The target was a thioredoxin-like fold domain-containing protein from Sharpea.

Target sequence: MKKITWFYMNGCPYCRNGEKAFDEILKEHPEYKAIPISKVDERKEVAFANAHDYYYVPTLYLDEEKAYECSPQDHFDDIKQHFEEVLKKAFE

Starting nanobody, numbered sequentially along the chain: QLQLVESGGGLVQAGGSMRLSCAASRNVSDYVVGWHRQAPGKQRELVAKIRRVRIAYADSVKGRFTISRDNTKNTVYLQMNSLKVEDTAVYYCAATEPPYMDEYWGQGTQVTVSS

Structure prediction before any mutation:
């Protein structure tokens, strides 16, 4: 399994949608609980976040490669679809 | 509430240089600040963006344009070197504010590159 690194910030509605989407996906696919996930508060782990080439949160990395970066136009269904694709790839 | 004011545009000969300034009404160091351009009859395109220390450029301007900022002046710059006629456009400064991703745009400044 590949490792997921999940960048977020507190107070972000897109990040709240990511959390809700993640919870829904785990109910639908309980086997995804085995995926190693590191959640990173980008305002606390500033140096670590700055070493990564992203601009918006939530952003998901598969190992060392950016797999999804949220856009301002992404709604809940968009975020959930992308989270599910990344989780599926990590699990395979 | 965030205001962005571009300046520095004008007429320049091909091969020349020009620096654009985007003055922000408050600190934007954590914002995604970008320069966009729109040539006549074309869609607006991202030219360069900066957030904190992260910088990216459109392929068409790499090696010729440099984005930078001075946080003490709340100003973001676009240094444009080796200008080409195809760089002729209205250049816009834009900023996206985390966490809500509110988007702010300046009025634009014309850059005209003559052969």
């Amino acid at each position: 399994m590949k490792k997921i690194t999940w960048f977020y910030m507190n107070g972000c509605p897109y990040c709240r949608n990511g959390e809700k989407a993640f919870d829904e996906i785990l109910k639908e696919h309980p086997e995804y609980k085995a995926i190693p996930i590191s959640k990173v508060d980008e305002r606390k782990e500033v140096a670590f976040a700055n070493a990564h080439d992203y601009y918006y949160v939530p952003t998901l990395y598969l190992d060392e490669e950016k797999a999804y970066e949220c856009s301002p136009q992404d709604h809940f269904d968009d975020i959930k679809q992308h989270f599910e694709e990344v989780l599926k790839k990590a699990f395979e | 509430q965030l205001q962005l004011v571009e300046s520095g545009g004008g007429l320049v000969q091909a091969g020349g240089s020009m620096r654009l300034s985007c003055a922000a009404s408050r600190n934007v160091s954590d914002y995604v600040v970008g320069w966009h351009r729109q040539a006549p009859g074309k869609q607006r395109e991202l030219v360069a963006k900066i957030r904190r220390v992260r910088i990216a450029y459109a392929d068409s301007v790499k090696g010729r344009f440099t984005i930078s900022r001075d946080n003490t002046k709340n100003t973001v710059y676009l240094q444009m070197n080796s200008l080409k006629v195809e760089d002729t456009a209205v250049y816009y400064c834009a900023a996206t504010e985390p966490p809500y991703m509110d988007e702010y745009w300046g009025q634009g400044t014309q850059v005209t590159v003559s052969s």

All structures, and every gain, loss or lack of change described here, were estimated by computation rather than measured.

## Variant 1: Ile55Leu and Ala56Glu

With the starting design as the reference, the CDR2 swaps Ile55Leu and Ala56Glu greatly reduced predicted binding. Both original residues had hydrogen-bonded through their backbones to target Tyr55, and Ala56 had also rested against it. The variant could not be placed reliably on the target. A charged glutamate may have fitted poorly beside the tyrosine ring, although the pair did not isolate that effect.

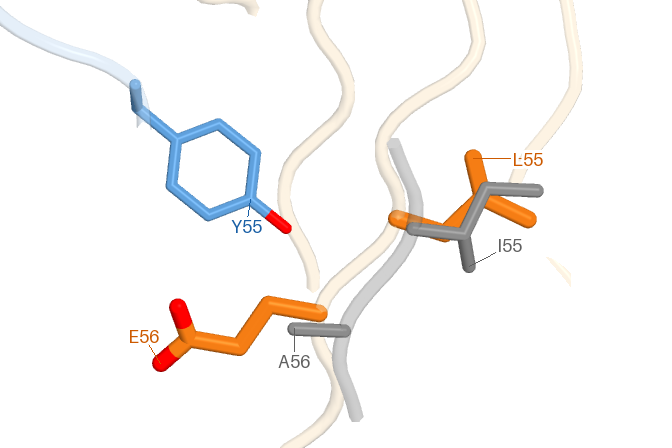
Ala56Glu and Ile55Leu are shown with target Tyr55, with old side chains in gray, new ones in orange and target residues in blue. Only one of the repeated predictions is pictured each time, with dashes for its possible hydrogen bonds; the text follows the consensus of the predictions, so the two can differ.

## Variant 2: Arg51Asn and Pro99Ser

Combining Arg51Asn in CDR2 with Pro99Ser in CDR3 was predicted to diminish binding sharply. Arg51 had formed a salt bridge with target Glu42, while lying against target Tyr55 and hydrogen-bonding to its backbone. Pro99 had covered target Met9, Gly11 and Cys12. No dependable binding mode emerged. Asparagine lacks arginine's reach and charge, and serine offers less nonpolar surface than proline, so either could have been responsible.

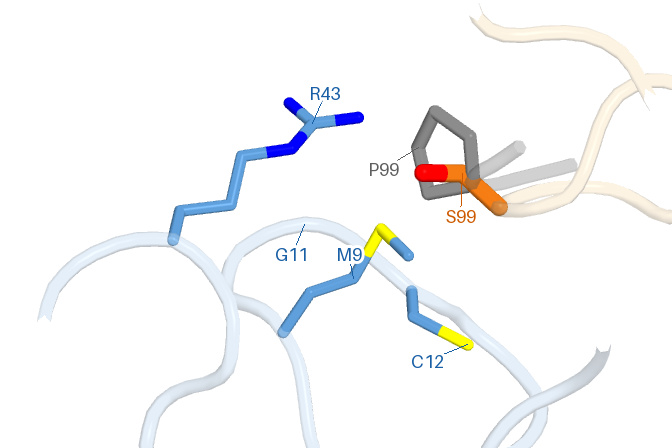
Pro99Ser is shown with target Met9, Gly11, Cys12 and Arg43.

## Variant 3: Tyr100Asn

The single CDR3 swap Tyr100Asn improved predicted binding, and this variant became the reference. Tyr100 had leaned on target Pro13, whereas Asn100 only grazed target Gly11, Pro13 and Tyr14. Neighbouring binder Met101 also lost its contact with target Tyr56. These lighter contacts did not explain the gain, though a small polar residue may have been easier to accommodate here than an aromatic ring.

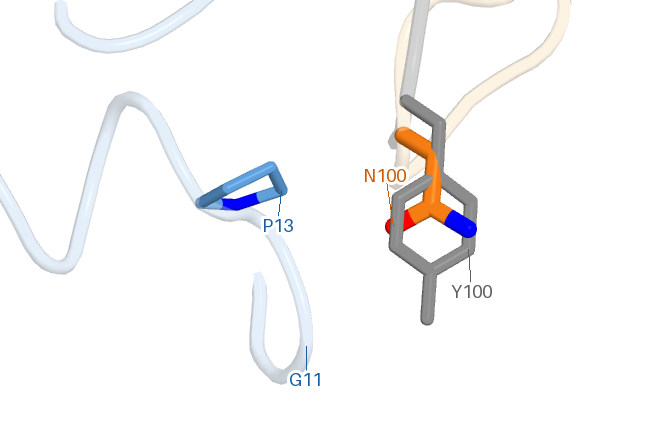
Tyr100Asn is shown with target Gly11 and Pro13.

## Variant 4: Val28Ile

Val28Ile in CDR1 left predicted binding essentially unchanged and was not kept. Neither side chain made a persistent contact with the target, so the extra carbon presumably had nothing to engage.

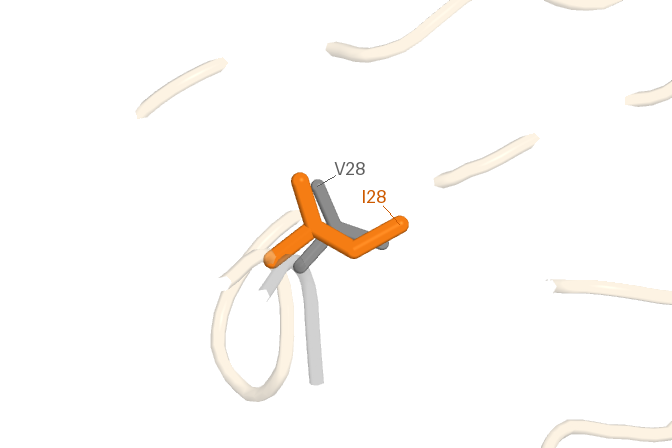
Val28Ile is shown, with no target residue near enough to be drawn.

## Variant 5: Asp30Tyr and Lys49Val

The modelled interface deteriorated severely with Asp30Tyr in CDR1 and Lys49Val in CDR2. Asp30 had formed a salt bridge with target Arg43, despite lying near the like charge of target Glu42, and Lys49 had rested against target Tyr55. The variant's position on the target was uncertain. Tyrosine could not supply the salt bridge, and valine may have been too short to replace lysine's long hydrocarbon stem.

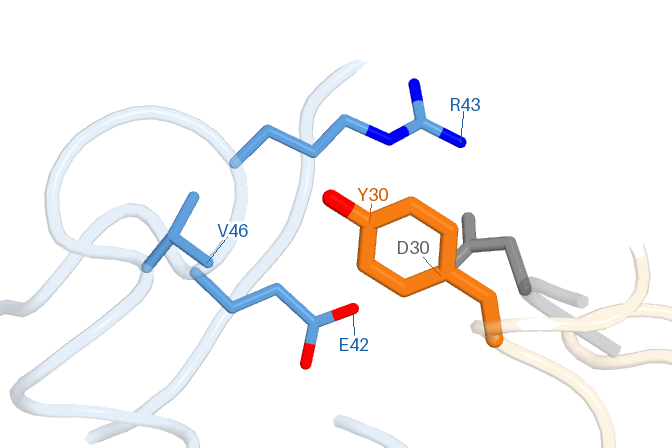
Asp30Tyr is shown with target Glu42, Arg43 and Val46.

## Variant 6: Thr96Leu and Asn100Phe

A variant carrying Thr96Leu and Asn100Phe in CDR3 underperformed the reference in silico. Thr96 had contacted target Tyr56, but Leu96 met target Pro72 instead, while binder Met101 made the opposite exchange. Phe100 restored an aromatic contact with target Pro13. Since replacing a ring at this position had helped earlier, its return may have been costly, as may the rearrangement around Leu96.

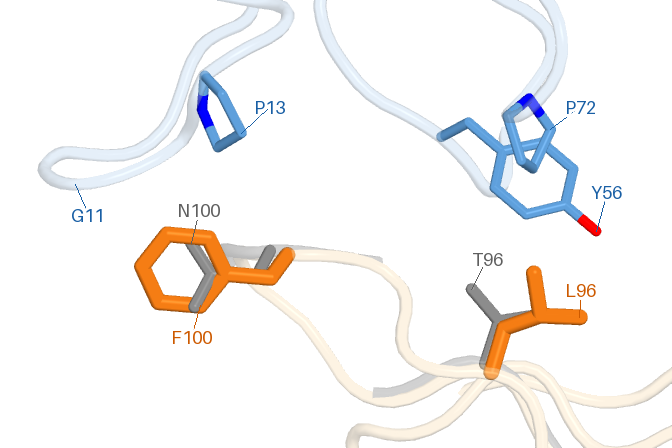
Asn100Phe and Thr96Leu are shown with target Gly11, Pro13, Tyr56 and Pro72.

## Variant 7: Val53Gly and Ala56Ser

Together, Val53Gly and Ala56Ser in CDR2 reduced predicted binding. Gly53 gave up the contact that valine had made with Asn50, in a target helix. Ser56 kept the backbone hydrogen bond to target Tyr55 and also lay against that residue, and binder Met101 regained target Tyr56. The missing valine side chain, or glycine's added flexibility, plausibly outweighed those gains.

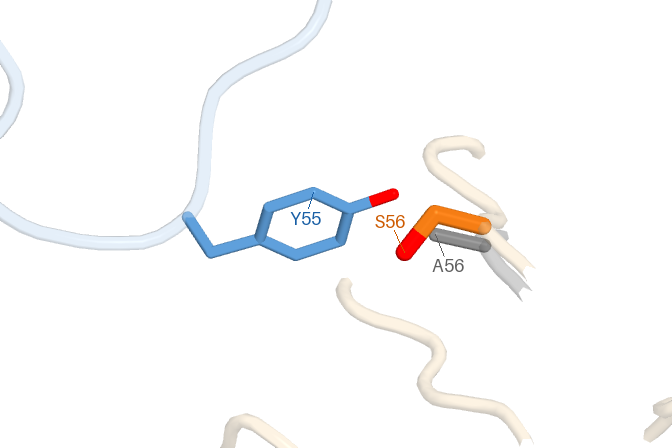
Ala56Ser is shown with target Tyr55.

## Variant 8: Arg54Trp and Pro99Met

With Arg54Trp in CDR2 and Pro99Met in CDR3, predicted binding fell steeply. Arg54 had hydrogen-bonded to target Asn50 and the backbones of target Ala49, His52 and Tyr54, while lying along target Tyr54 and Tyr55. Trp54 instead bonded to the backbones of target Asn50 and His52, and touched target Ala51, His52, Asp53 and Tyr55. Binder Arg52 gained a hydrogen bond to target Asn50, but binder Ile55 lost its backbone bond to target Tyr55. Met99 kept proline's partners, making the disturbed CDR2 network the likelier, though unproven, cause.

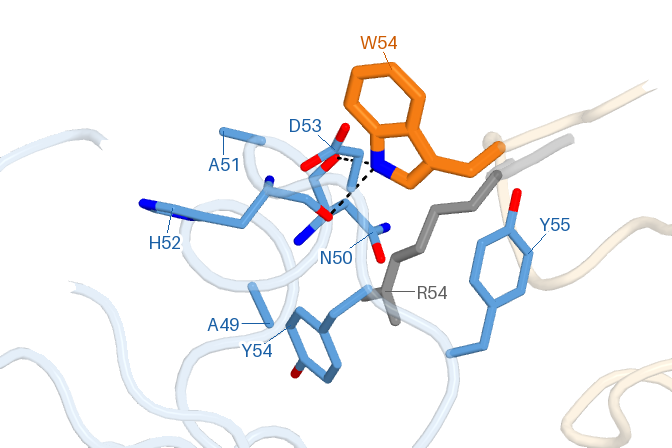
Arg54Trp is shown with the target stretch from Ala49 to Tyr55.

## Variant 9: Arg54Glu

On its own, Arg54Glu was predicted to diminish binding drastically, and it yielded no trustworthy model of the complex. Arginine can donate hydrogen bonds to several backbone carbonyls at once, which suited the target segment around Ala49, His52 and Tyr54. A charged glutamate side chain can only accept them, so the swap probably dismantled this anchor.

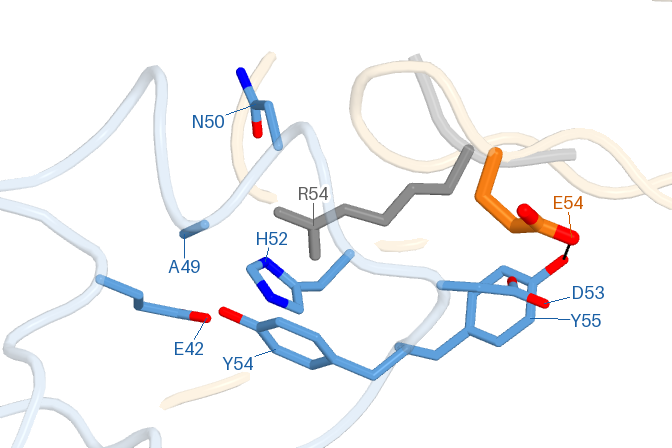
Arg54Glu is shown with target Glu42, Ala49, Asn50, His52, Asp53, Tyr54 and Tyr55.

## Variant 10: Pro99Val and Met101Phe

The CDR3 pair Pro99Val and Met101Phe performed about as well as the reference in silico and was not adopted. Val99 kept contact with target Met9 and Cys12 but lost Gly11. Phe101 retained target Tyr14 and Pro72 and added Tyr56, Cys70 and Ser71. The ring's broader footprint brought no net benefit: either both swaps were tolerated, or one offset the other.

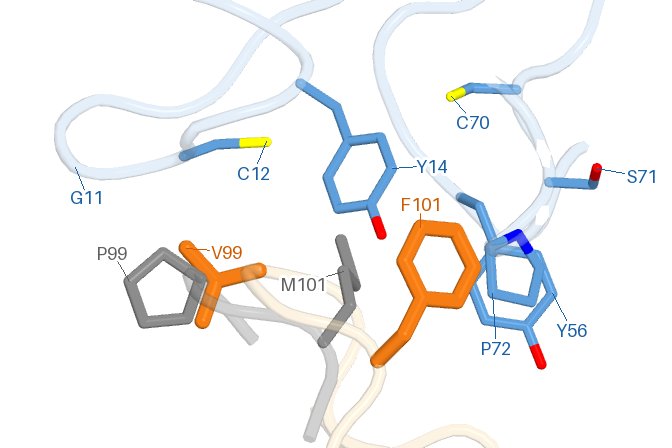
Met101Phe and Pro99Val are shown with target Gly11, Cys12, Tyr14, Tyr56, Cys70, Ser71 and Pro72.

## Variant 11: Arg51His and Asn100Phe

Pairing Arg51His with Asn100Phe made the modelled interface much worse, leaving the binder without a well-defined placement. Histidine is shorter than arginine and mostly uncharged, so it was unlikely to preserve the bridge to target Glu42 together with the hold on target Tyr55. Phe100 also put a ring where asparagine had only brushed the target near Pro13, and may have added to the loss.

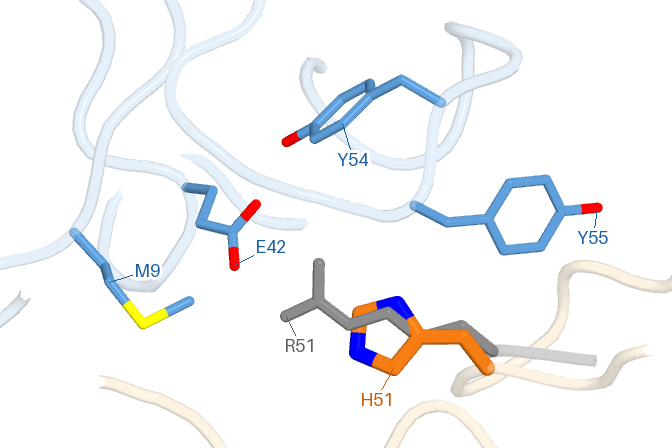
Arg51His is shown with target Met9, Glu42, Tyr54 and Tyr55.

## Variant 12: Arg52Asp

After the CDR2 charge reversal Arg52Asp, predicted binding was about the same, and the reference stood. Arg52 had bridged to target Glu42 but also sat near the positive target Arg43. Asp52 hydrogen-bonded to target Asn50 instead. Binder Asp30 lost both its attractive and repulsive pairings with those charges, and binder Arg54 lost its bond to the target His52 backbone. Lost attraction may have been balanced by relieved repulsion and the new bond.

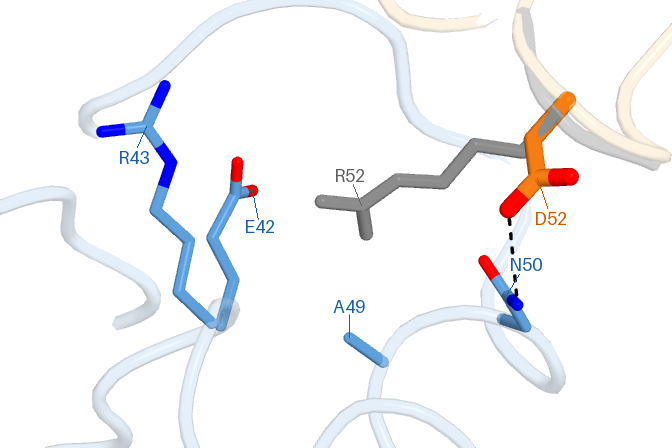
Arg52Asp is shown with target Glu42, Arg43, Ala49 and Asn50.

## Variant 13: Asp30Trp and Pro98Phe

Asp30Trp in CDR1 and Pro98Phe in CDR3 were together predicted to boost binding, and both entered the reference. Pro98 had reached only target Met9, whereas Phe98 also engaged target Tyr56 and Val57, and binder Met101 regained target Tyr56. Trp30 exchanged aspartate's mixed charge interactions for contact with target Val46. Binder Arg52 was no longer near target Arg43, and binder Arg54 lost its bonds to the target Ala49 and His52 backbones. Greater nonpolar burial plausibly drove the gain, but neither swap was tested alone.

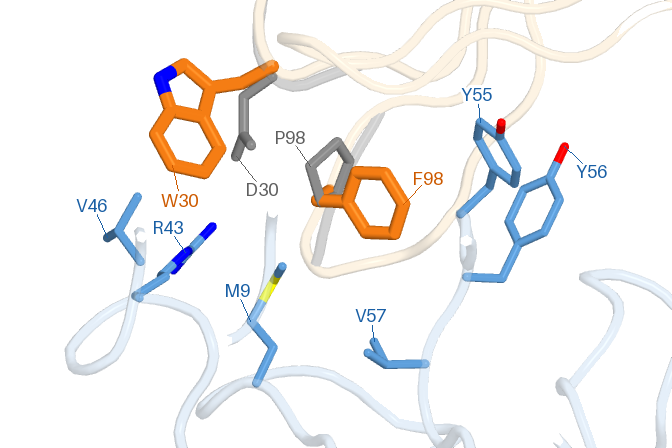
Pro98Phe and Asp30Trp are shown with target Met9, Arg43, Val46, Tyr55, Tyr56 and Val57.

## Variant 14: Pro99Phe

The Pro99Phe variant underperformed the new reference by a wide margin in silico. Proline had sat against target Gly11 and Cys12, while phenylalanine contacted target Met9 and Arg43 instead. Binder Ala56 stopped packing against target Tyr55, although binder Arg54 recovered its bond to the target Ala49 backbone. The ring seemed too large for proline's niche, and the loop may also have missed proline's rigidity.

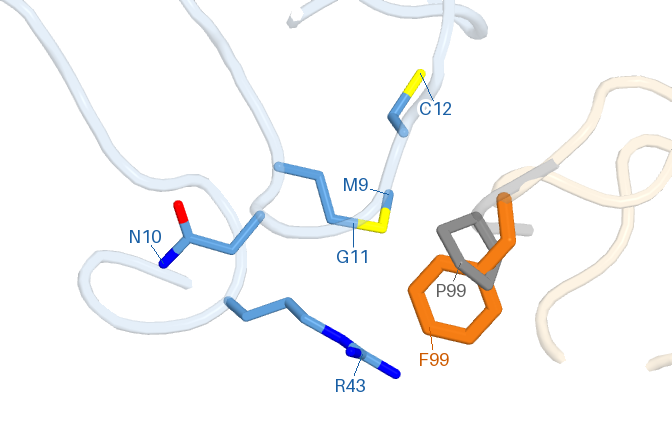
Pro99Phe is shown with target Met9, Asn10, Gly11, Cys12 and Arg43.

## Variant 15: Arg52Glu and Ala56Ser

Introducing Arg52Glu with Ala56Ser strongly reduced predicted binding, and no reliable complex was obtained. In this reference, Arg52 only skimmed target Val46 and Asn50, while Ala56 touched target Tyr55 and made a backbone hydrogen bond to it. Those contacts did not account for so large a loss. Aspartate had been tolerated at binder position 52 in an earlier reference, so negative charge alone was not a sufficient explanation either.

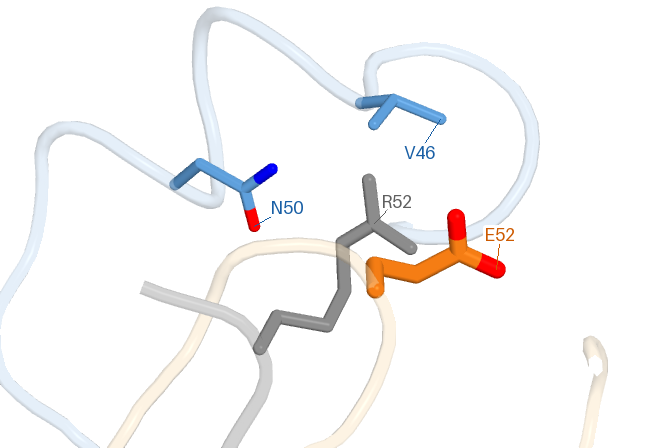
Arg52Glu is shown with target Val46 and Asn50.

## Variant 16: Phe98Pro and Pro99Leu

When the reversion Phe98Pro was combined with Pro99Leu, the modelled interface deteriorated greatly. Pro98 kept target Met9 but gave up target Tyr56 and Val57. Leu99 retained target Gly11 and Cys12 and added Met9. The result was consistent with a valuable aromatic contact at binder position 98, although moving the proline along the loop could also have altered its preferred shape.

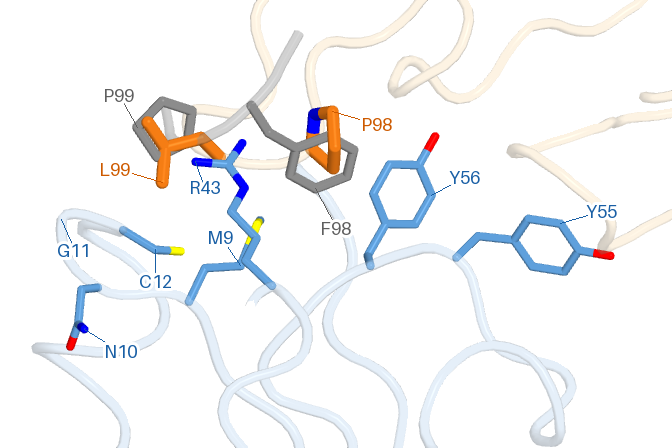
Pro99Leu and Phe98Pro are shown with target Met9, Asn10, Gly11, Cys12, Arg43, Tyr55 and Tyr56.

## Variant 17: Trp30Asp and Ala56Ser

The variant with Trp30Asp and Ala56Ser outperformed the reference in silico and replaced it. Asp30 recovered its salt bridge with target Arg43, and binder Arg54 again bonded to the target Ala49 and His52 backbones. Ser56 kept the backbone bond to target Tyr55 and replaced alanine's packing with a further hydrogen bond. These polar gains apparently outweighed the renewed like-charge approaches of binder Asp30 to target Glu42 and binder Arg52 to target Arg43. Ala56Ser had also appeared in poorer variants, so its own contribution remained uncertain.

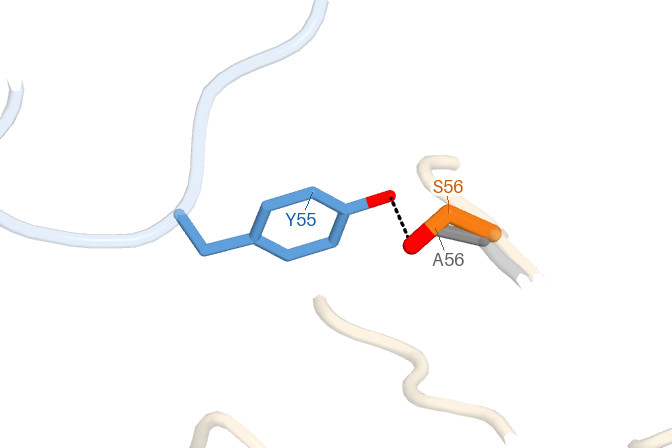
Ala56Ser is shown with target Tyr55.

## Variant 18: Thr96Leu and Pro99Arg

Thr96Leu and Pro99Arg in CDR3 were predicted to weaken binding severely, and the binder's placement became unreliable. Thr96 had rested against target Tyr56, and Pro99 against target Gly11 and Cys12. Leucine had failed to keep the tyrosine contact in variant 6, and a long, charged arginine was probably a poor substitute for compact proline, so both may have contributed.

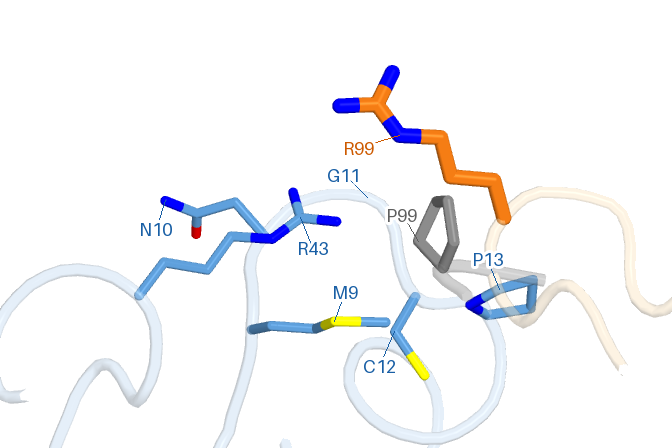
Pro99Arg is shown with target Met9 through Pro13 and Arg43.

## Variant 19: Ile55Leu

Tested alone, Ile55Leu made no appreciable difference to predicted binding and was not retained. The hydrogen bond to target Tyr55 persisted, as expected for a contact made through the binder's backbone. This pointed to Ala56Glu as the more likely problem in variant 1, although the reference had changed since then.

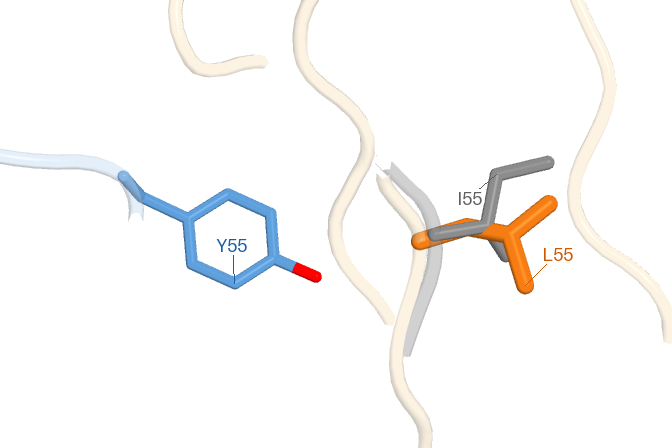
Ile55Leu is shown with target Tyr55.

## The resulting design and what the predictions favored

The best design was variant 17, which differed from the start by Ala56Ser, Pro98Phe and Tyr100Asn. It far outperformed the starting nanobody in silico, and its interface was predicted with confidence.

Final sequence: QLQLVESGGGLVQAGGSMRLSCAASRNVSDYVVGWHRQAPGKQRELVAKIRRVRISYADSVKGRFTISRDNTKNTVYLQMNSLKVEDTAVYYCAATEFPNMDEYWGQGTQVTVSS

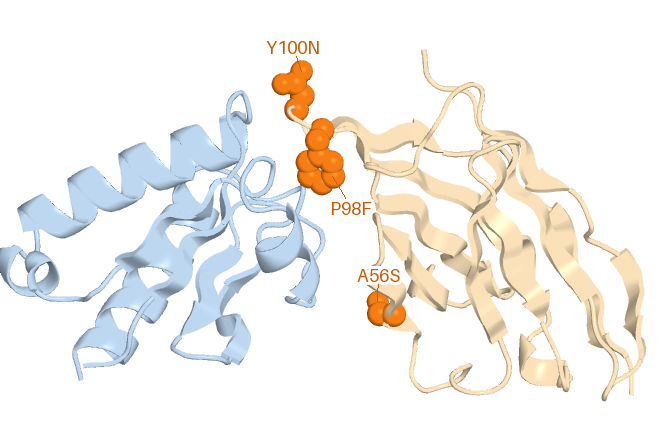
The whole final complex is shown with the target in pale blue, the binder in pale orange and the side chains that differ from the start as orange spheres.

The predictions favored a CDR2 built around target Tyr55. Binder Arg51 linked that tyrosine to target Glu42, and binder Arg54 donated hydrogen bonds to the nearby target backbone. Both positions appeared to need arginine's length and donor groups, although only position 54 was changed alone. Binder Val32 and Lys49 added packing against the tyrosine, and binder Val53 against target Asn50. A small alanine or serine suited binder position 56, while position 55 accepted isoleucine or leucine.

In CDR3, the models favored an aromatic ring at position 98 against target Met9, Tyr56 and Val57, followed by compact proline at 99 against target Gly11 and Cys12, and small, polar asparagine at 100. Threonine at 96 and a hydrophobic residue at 101 completed the contacts with target Tyr56, Tyr14 and Pro72. The charges at binder positions 30 and 52 seemed dependent on context, perhaps because each faced both target Glu42 and Arg43.

The predictions argued most directly against an acid at binder position 54 and a bulky ring at 99. They also disfavored a ring at 100 and, from paired swaps only, replacing Arg51 or placing valine at 49, glycine at 53, glutamate at 52 or 56, tyrosine at 30 or leucine at 96. Additional contacts did not by themselves improve predicted binding, and every favored design preserved the arginine anchors and backbone hydrogen bonds around target Tyr55.